Client: The target is a DUF4180 domain-containing protein from Mycetocola, possibly just one domain of it, and the site is a mostly helical patch with adjoining loop residues. The binder is a nanobody, numbered sequentially along its chain.

Target sequence: MRLEEIAEHRVMVLPEIGEYVTTPDGMAELIGSLWGQSVTLVAIPRERLDPEFFRLASGVAGEFLQKLVNYRTPVAIIGDITAEVSASAPLHDFVWESNRGTQVWFEPSLDALRERLRA

Starting nanobody: QVQLVESGGGLVQAGGSLRLSCAASGFSIRGHTSAWFRRAPGKEREFVAAIEAIDGNTFYTDSVKGRFTISRDHAKNTVSLQMNSLRPEDTAVYYCATKDMMTFKEYWGQGTRVTVSA

Here is the predicted structure of the unmutated complex.
Amino acid sequence: MRLEEIAEHRVMVLPEIGEYVTTPDGMAELIGSLWGQSVTLVAIPRERLDPEFFRLASGVAGEFLQKLVNYRTPVAIIGDITAEVSASAPLHDFVWESNRGTQVWFEPSLDALRERLRA
Amino acid sequence: QVQLVESGGGLVQAGGSLRLSCAASGFSIRGHTSAWFRRAPGKEREFVAAIEAIDGNTFYTDSVKGRFTISRDHAKNTVSLQMNSLRPEDTAVYYCATKDMMTFKEYWGQGTRVTVSA
């Protein structure tokens, strides 16, 4: 993983290759890696999420994202999720509501995230 | 004055055990998530174990599961790490850290050295 400065943000960018961060141990290691780094946002490629994350009824997204909220760790999910959103009205609505807030964002690419943070 | 002080490090043979202790002063560890980190020679700091402020849920990095146990004692205001079945790969400086779940400030100890000989 690497740190990138974008405008006033210190962003921890996770690599696309690695174990899922949505498991309890993966989540704990992620939160632990943020300690002492002054990170303001974590950018997580969708490849690092269990596919069940995008099926809201599974509870995976709710559990994972609530933990990050509890630790005040804003997160951006990076990648093309058009297929998942098209197939699920609950996910579509969740993504739309999330993107209107400041805790969880869904961006199609890292470049899109950079554009949002510079605005 | 807020302070975390680790103790219990030392030299131990492989297969042996050590118990690390972290004493907090100037604040109560109630309401803090507490964790142990380690830094091996020539390597970056890595997460070892945590115990959550509210639920008391514990988490471990894969390499220590089943061998290490994190615990806390509110009366003594301490966080402990019981390390069993030690391996040479566990050789590191071990750091205690806490995060205040109201303010999200992080506190770090100075570390205690653990050396596991073959």
């Amino acid at each position: 993983m690497r740190l990138e400065e974008i405008a006033e943000h210190r962003v921890m960018v996770l690599p696309e290759i690695g174990e899922y961060v949505t498991t309890p141990d993966g989540m704990a290691e992620l939160i632990g890696s943020l300690w002492g780094q002054s990170v303001t946002l974590v950018a997580i490629p969708r490849e690092r999420l269990d596919p069940e994350f995008f099926r809201l009824a599974s509870g995976v997204a709710g559990e994972f994202l609530q933990k990050l909220v509890n630790y005040r760790t804003p997160v951006a999910i990076i990648g093309d999720i058009t297929a998942e959103v098209s197939a699920s009205a609950p996910l579509h609505d969740f993504v739309w509501e999330s993107n209107r807030g400041t805790q969880v964002w869904f961006e199609p690419s890292l470049d899109a995230l950079r554009e949002r943070l510079r605005a | 004055q807020v302070q975390l002080v680790e103790s219990g490090g030392g030299l131990v043979q492989a297969g042996g055990s050590l118990r690390l202790s972290c004493a907090a002063s100037g604040f109560s560890i109630r309401g803090h998530t507490s964790a142990w980190f380690r830094r091996a020679p020539g390597k970056e700091r890595e997460f070892v174990a945590a115990i959550e402020a509210i639920d008391g849920n514990t988490f471990y990095t894969d390499s220590v599961k089943g061998r290490f146990t994190i615990s806390r004692d509110h009366a003594k205001n301490t966080v402990s790490l019981q390390m069993n079945s030690l391996r040479p790969e566990d050789t590191a400086v071990y750091y205690c850290a806490t995060k205040d779940m109201m303010t999200f400030k992080e506190y770090w100890g100075q570390g205690t050295r653990v050396t596991v000989s073959a």

How do they meet?

Consultant: Every structure and outcome here is computed, and no experiment supports the predicted binding. Target W35 lies among nanobody T33, A35, F37, K99, E106 and W108, while target Y71 touches nanobody T33, E52, K99, M101 and F104. Each design is compared with the reference, meaning the best so far, initially this starting nanobody.

Client: What does E52F do in CDR2?

Consultant: It comes out behind in the prediction. E52 forms a salt bridge with target K67 and a hydrogen bond with target Y71. Phenylalanine can make neither, a plausible cost, though the design has no reliable pose to confirm it.

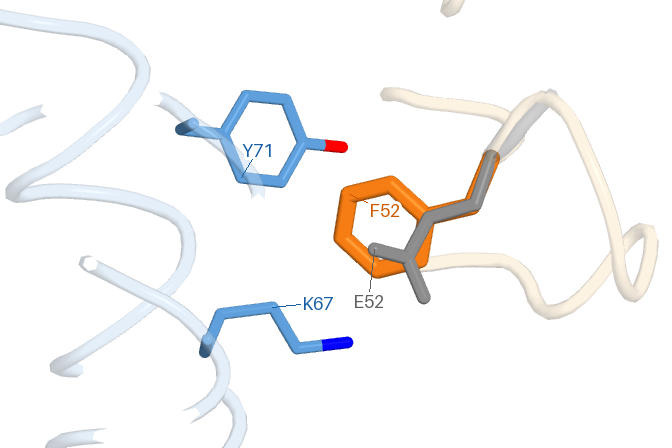
E52F overlaid on the reference pose near target K67 and Y71, with the old side chain gray, the new one orange and target residues blue. Throughout, dashed lines are the polar contacts of just the one model drawn; some don't hold up in repeat predictions, and the text doesn't count them.

Client: And M101I, in CDR3?

Consultant: This design also falls behind. M101 rests against target Y71, whereas the isoleucine version cannot be placed with confidence. Both residues are hydrophobic, so methionine's reach and flexibility may matter.

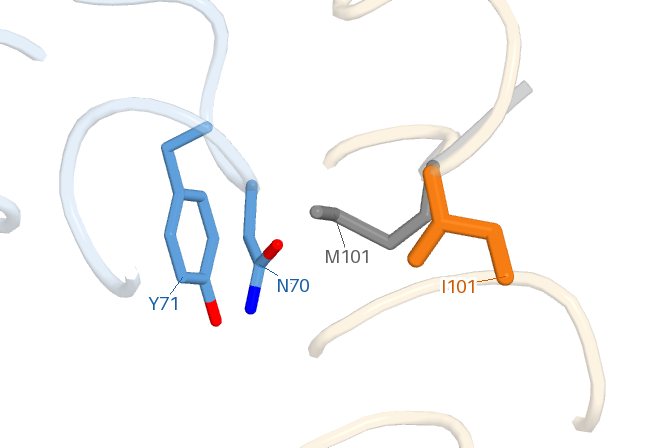
M101I overlaid on the reference pose, beside target N70 and Y71.

Client: How does T33H fare in CDR1?

Consultant: It comes out about level, so the reference stays. Histidine keeps threonine's packing against target W35 and Y71, but hydrogen bonds to the backbone of target N70 instead of to Y71. Nanobody F59 gains contact with target K67, while target Y71 loses its bond to nanobody E52 and its packing with M101. The gains and losses may cancel.

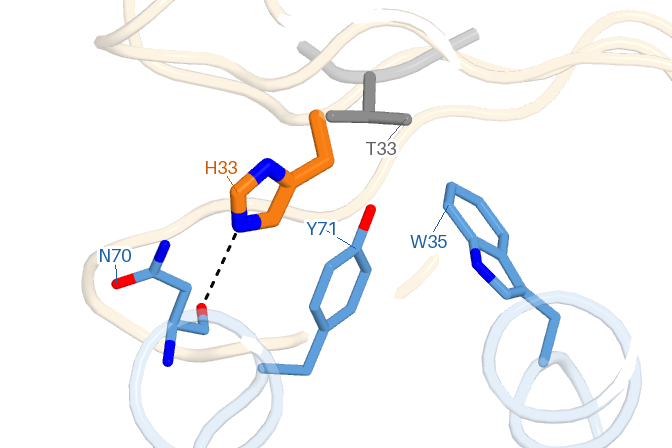
T33H with target W35, N70 and Y71.

Client: What about E106Y, in CDR3?

Consultant: The prediction puts it far behind. E106 lies against target W35 and hydrogen bonds to the backbone of target G36. No dependable pose emerges with tyrosine, whose bulky ring probably cannot reproduce that arrangement.

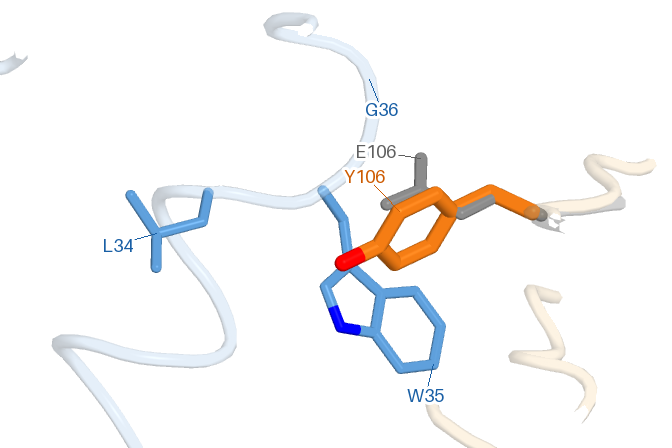
E106Y overlaid on the reference pose, near target L34, W35 and G36.

Client: And E106L?

Consultant: Leucine comes out far behind too, again without a trustworthy pose. It could in principle cover target W35, but its side chain cannot hydrogen bond to target G36. Together, the two replacements suggest that glutamate's carboxylate matters.

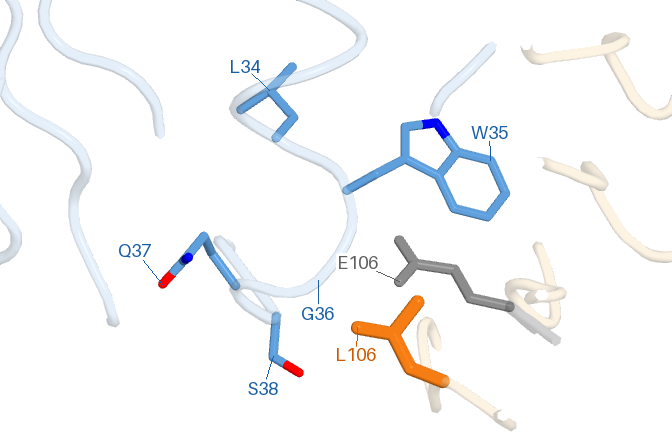
E106L beside the target stretch from L34 to S38.

Client: What happens with K99R, in CDR3?

Consultant: It lands behind the reference. K99 touches both target W35 and Y71, and the arginine design's placement is uncertain. Since the positive charge is retained, the broader end of arginine may be the difficulty.

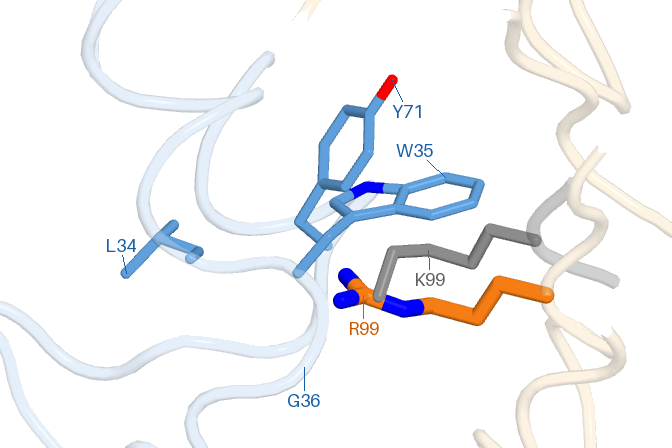
K99R with target L34, W35, G36 and Y71.

Client: How does M101W compare?

Consultant: It comes out behind in the prediction. No reliable pose shows what replaces methionine's contact with target Y71, but a rigid double ring may fit poorly where a slender chain lies.

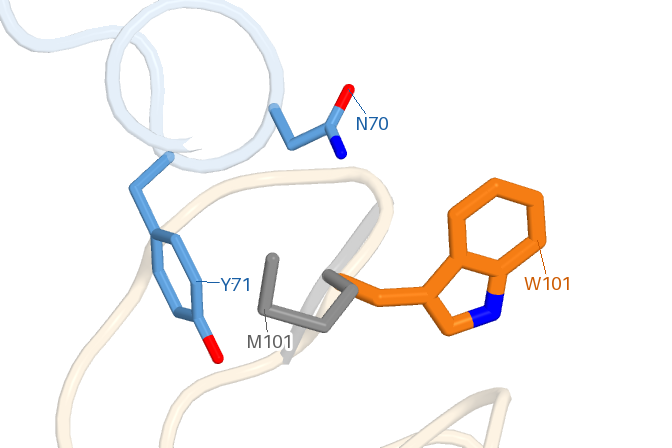
M101W overlaid on the reference pose, next to target N70 and Y71.

Client: What about A97V, at the base of CDR3?

Consultant: That design falls far behind. A97 only grazes target W35, and with valine the complex has no convincing arrangement. Two extra methyl groups might crowd the tryptophan or disturb the nanobody's own packing; the light contact alone does not explain so large an effect.

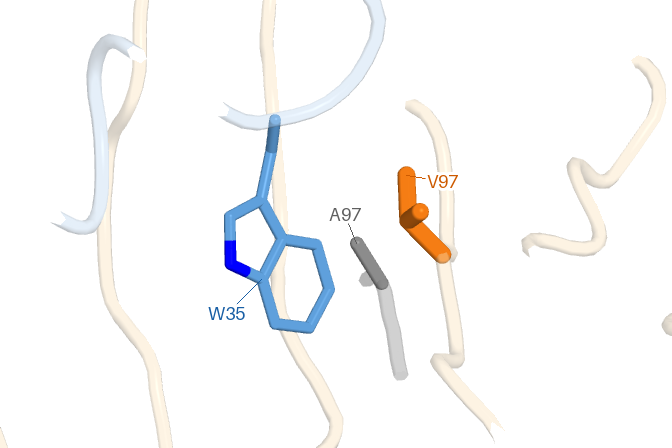
A97V beside target W35.

Client: And F104M, also in CDR3?

Consultant: It comes out ahead in the prediction and becomes the reference. F104 lies against target N70, Y71 and R72, while M104 touches only Y71 and R72. Added contact therefore does not explain the gain. A flexible hydrophobic chain may simply settle here more comfortably than a ring.

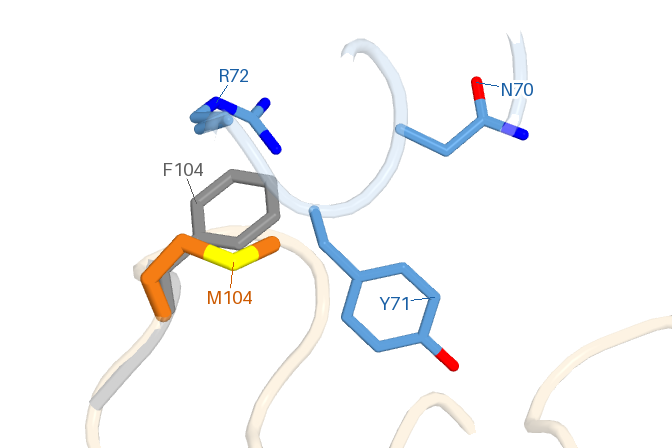
F104M with target N70, Y71 and R72.

Client: From there, what does M104Q do?

Consultant: Glutamine puts the design behind. It trades packing against target Y71 and R72 for a hydrogen bond to the Y71 backbone. Nanobody F59 gains contact with target M27, I31 and K67, but nanobody T33 and E52 lose their bonds to target Y71, and T33 leaves target W35. As the two side chains are similar in length, methionine's nonpolar character seems useful.

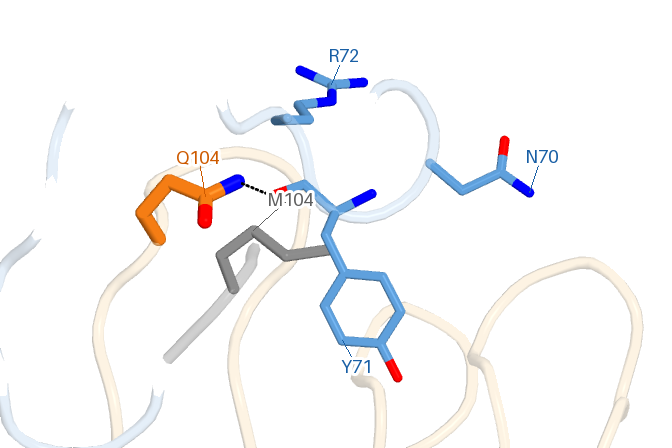
M104Q with target N70, Y71 and R72.

Client: How does T33L fare?

Consultant: It comes out far behind. In this reference, T33 touches target W35 and hydrogen bonds to target Y71. Leucine touches both rings but cannot make the bond, and nanobody K99 loses contact with target Y71. Since histidine is tolerated, missing polarity is a likelier cause than size alone.

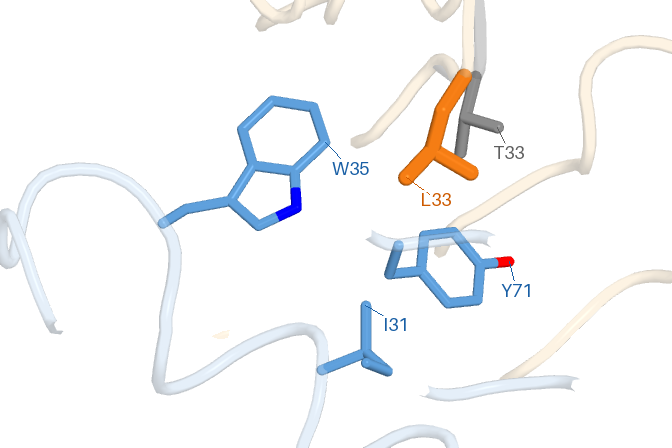
T33L among target I31, W35 and Y71.

Client: What about M101W, now alongside M104?

Consultant: Against this reference it ends up far behind. M101 here packs against target Y71, and its backbone hydrogen bonds to target R72; tryptophan keeps no consistent contact with the target. Nanobody T33 and T61 also lose their bonds to target Y71 and E29, respectively, and nanobody F47 leaves target A28, suggesting a disturbance across the interface.

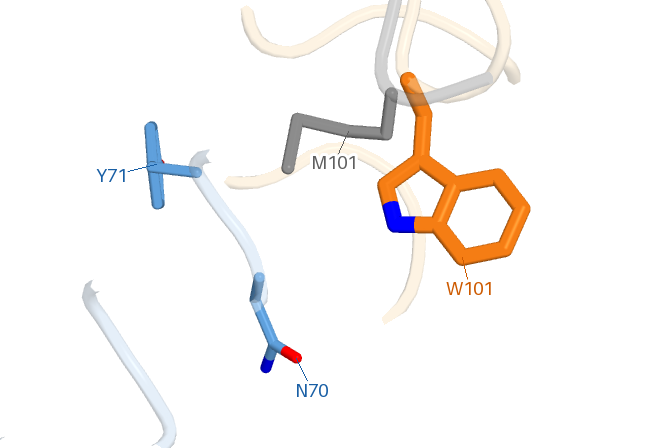
M101W near target N70 and Y71.

Client: And M101A?

Consultant: Alanine likewise comes out far behind. It only brushes target R72, giving up the backbone bond and the packing against target Y71. The bonds from nanobody T33 and E52 to target Y71, and from nanobody T61 to target E29, disappear despite new packing by nanobody E52 and F59. With small, branched and bulky replacements all behind, methionine's shape appears important.

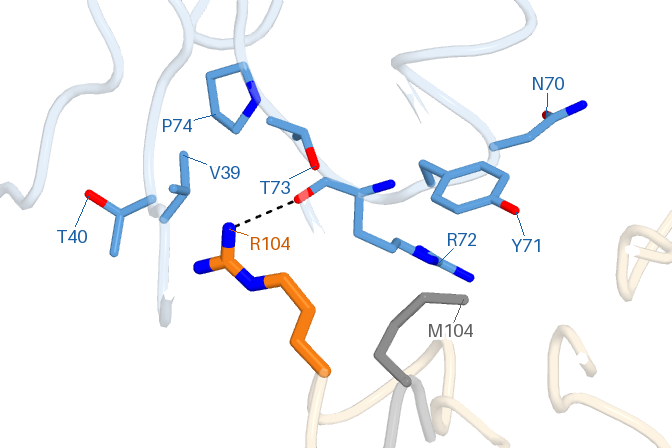
M104R with target N70, Y71, R72 and their neighbours.



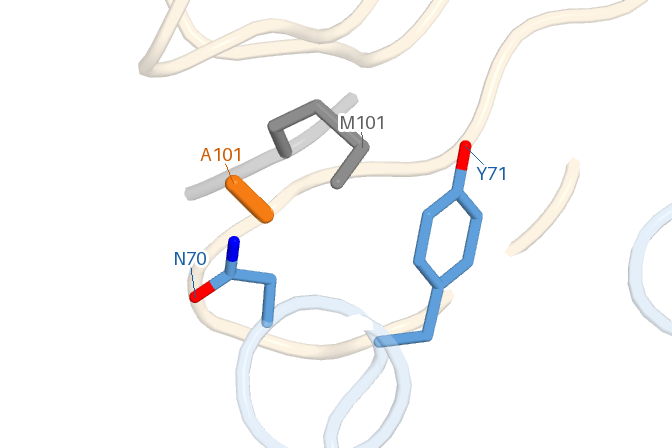
M101A near target N70 and Y71.

Client: And M104R, which precedes M101A in the series and shares its reference?

Consultant: It comes out behind. Arginine touches target R72 and hydrogen bonds to its backbone, but gives up methionine's packing against target Y71. Nanobody E52 and F59 gain packing, while nanobody T33 and E52 lose their bonds to target Y71 and T33 leaves target W35. As with glutamine, a new bond seems a poor exchange for nonpolar contact.

Client: What does E52D do?

Consultant: It moves ahead in the prediction and joins F104M in the reference. The shorter aspartate gives up the salt bridge to target K67 and the bond to target Y71, resting against Y71 instead. Nanobody I54 now touches target N70, nanobody D55 hydrogen bonds to it, and nanobody F59 reaches target M27. A closer fit of CDR2 may outweigh the losses, which include nanobody T33's bond and K99's packing to target Y71, and nanobody T61's bond to target E29. The salt bridge thus looks dispensable, so phenylalanine's problem here may be bulk or lack of polarity.

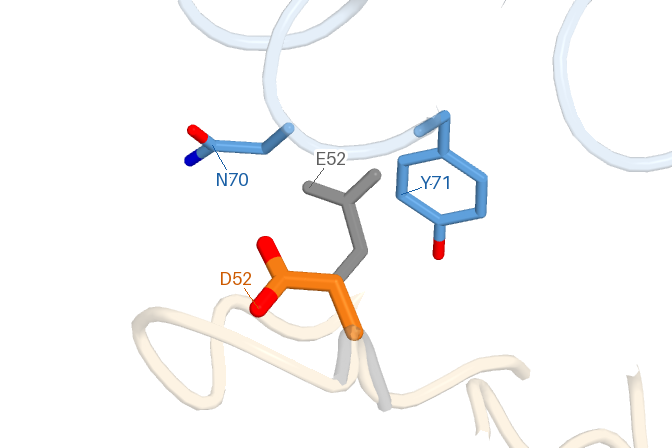
E52D near target N70 and Y71, with the earlier nanobody overlaid on the new pose.

Client: How does T33N compare?

Consultant: Asparagine comes out ahead and is carried forward. It keeps threonine's packing against target W35 and Y71 and adds a hydrogen bond to the backbone of target N70. Nanobody D52 also bonds to target N70, and nanobody K99 to the backbone of target L34. This polar network plausibly repays the packing lost by nanobody I54, F59 and W108 against target N70, Y71 and W35, respectively.

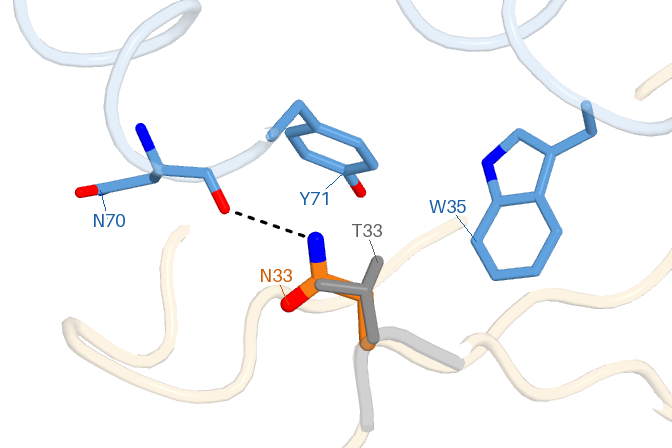
T33N with target W35, N70 and Y71.

Client: What about M104D?

Consultant: The prediction places it behind. M104 now leans on target R72, while aspartate finds no lasting target contact despite its opposite charge. Nanobody M101 also shifts from target Y71 to N70. Aspartate is probably too short and polar to replace methionine's packing.

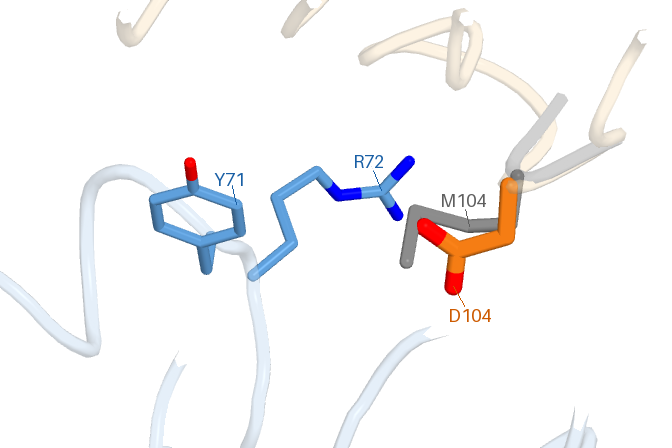
M104D beside target Y71 and R72.

Client: And N33E?

Consultant: It comes out far behind. Glutamate still touches target W35 and Y71, but bonds to Y71 instead of the target N70 backbone. Nanobody K99 loses its bond to target L34, though nanobody I54 and W108 regain their packing. A charged carboxylate cannot donate a hydrogen bond as asparagine does, and may be costly to bury near nanobody D52.

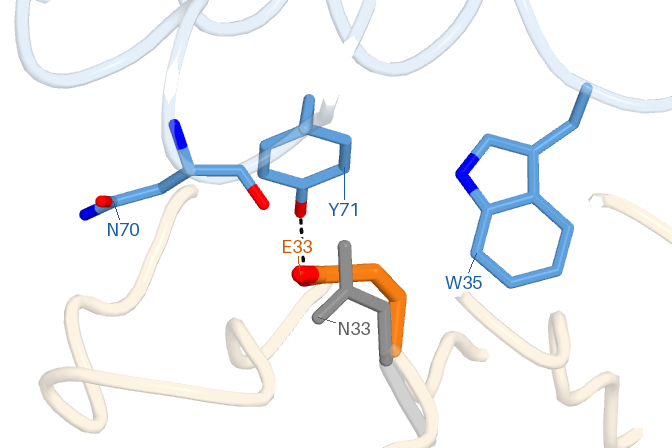
N33E with target W35, N70 and Y71.

Client: Which design is best overall?

Consultant: T33N/E52D/F104M, which comes out far ahead of the start in the prediction, with a confidently modelled interface.

Its sequence: QVQLVESGGGLVQAGGSLRLSCAASGFSIRGHNSAWFRRAPGKEREFVAAIDAIDGNTFYTDSVKGRFTISRDHAKNTVSLQMNSLRPEDTAVYYCATKDMMTMKEYWGQGTRVTVSA

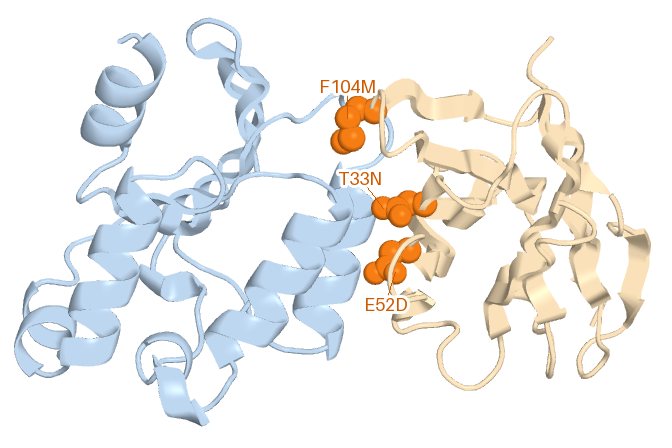
The whole complex, with the target pale blue, the nanobody pale orange and the T33N/E52D/F104M side chains as orange spheres.

Client: What does this target want from a binder?

Consultant: The predictions favor close packing around target W35 and Y71, supported by hydrogen bonds nearby. Around target W35, that means nanobody A35 and F37, a small A97, and K99 and E106 bonding to the target backbone. At target N70 and Y71, they favor a compact, neutral hydrogen bond donor at nanobody position 33 and a short acid at 52, joined by D55. Along target Y71 and R72, they favor flexible methionines at nanobody positions 101 and 104. Framework F47 and F59 cover the helical surface around target A28, and nanobody K65 pairs with target D25, though no change tests these.

The predictions argue against leucine or glutamate at nanobody position 33, phenylalanine at 52, enlarging 97 or 99, reshaping 101, polar or charged residues at 104, and replacing the acid at 106 with a hydrophobic or aromatic side chain.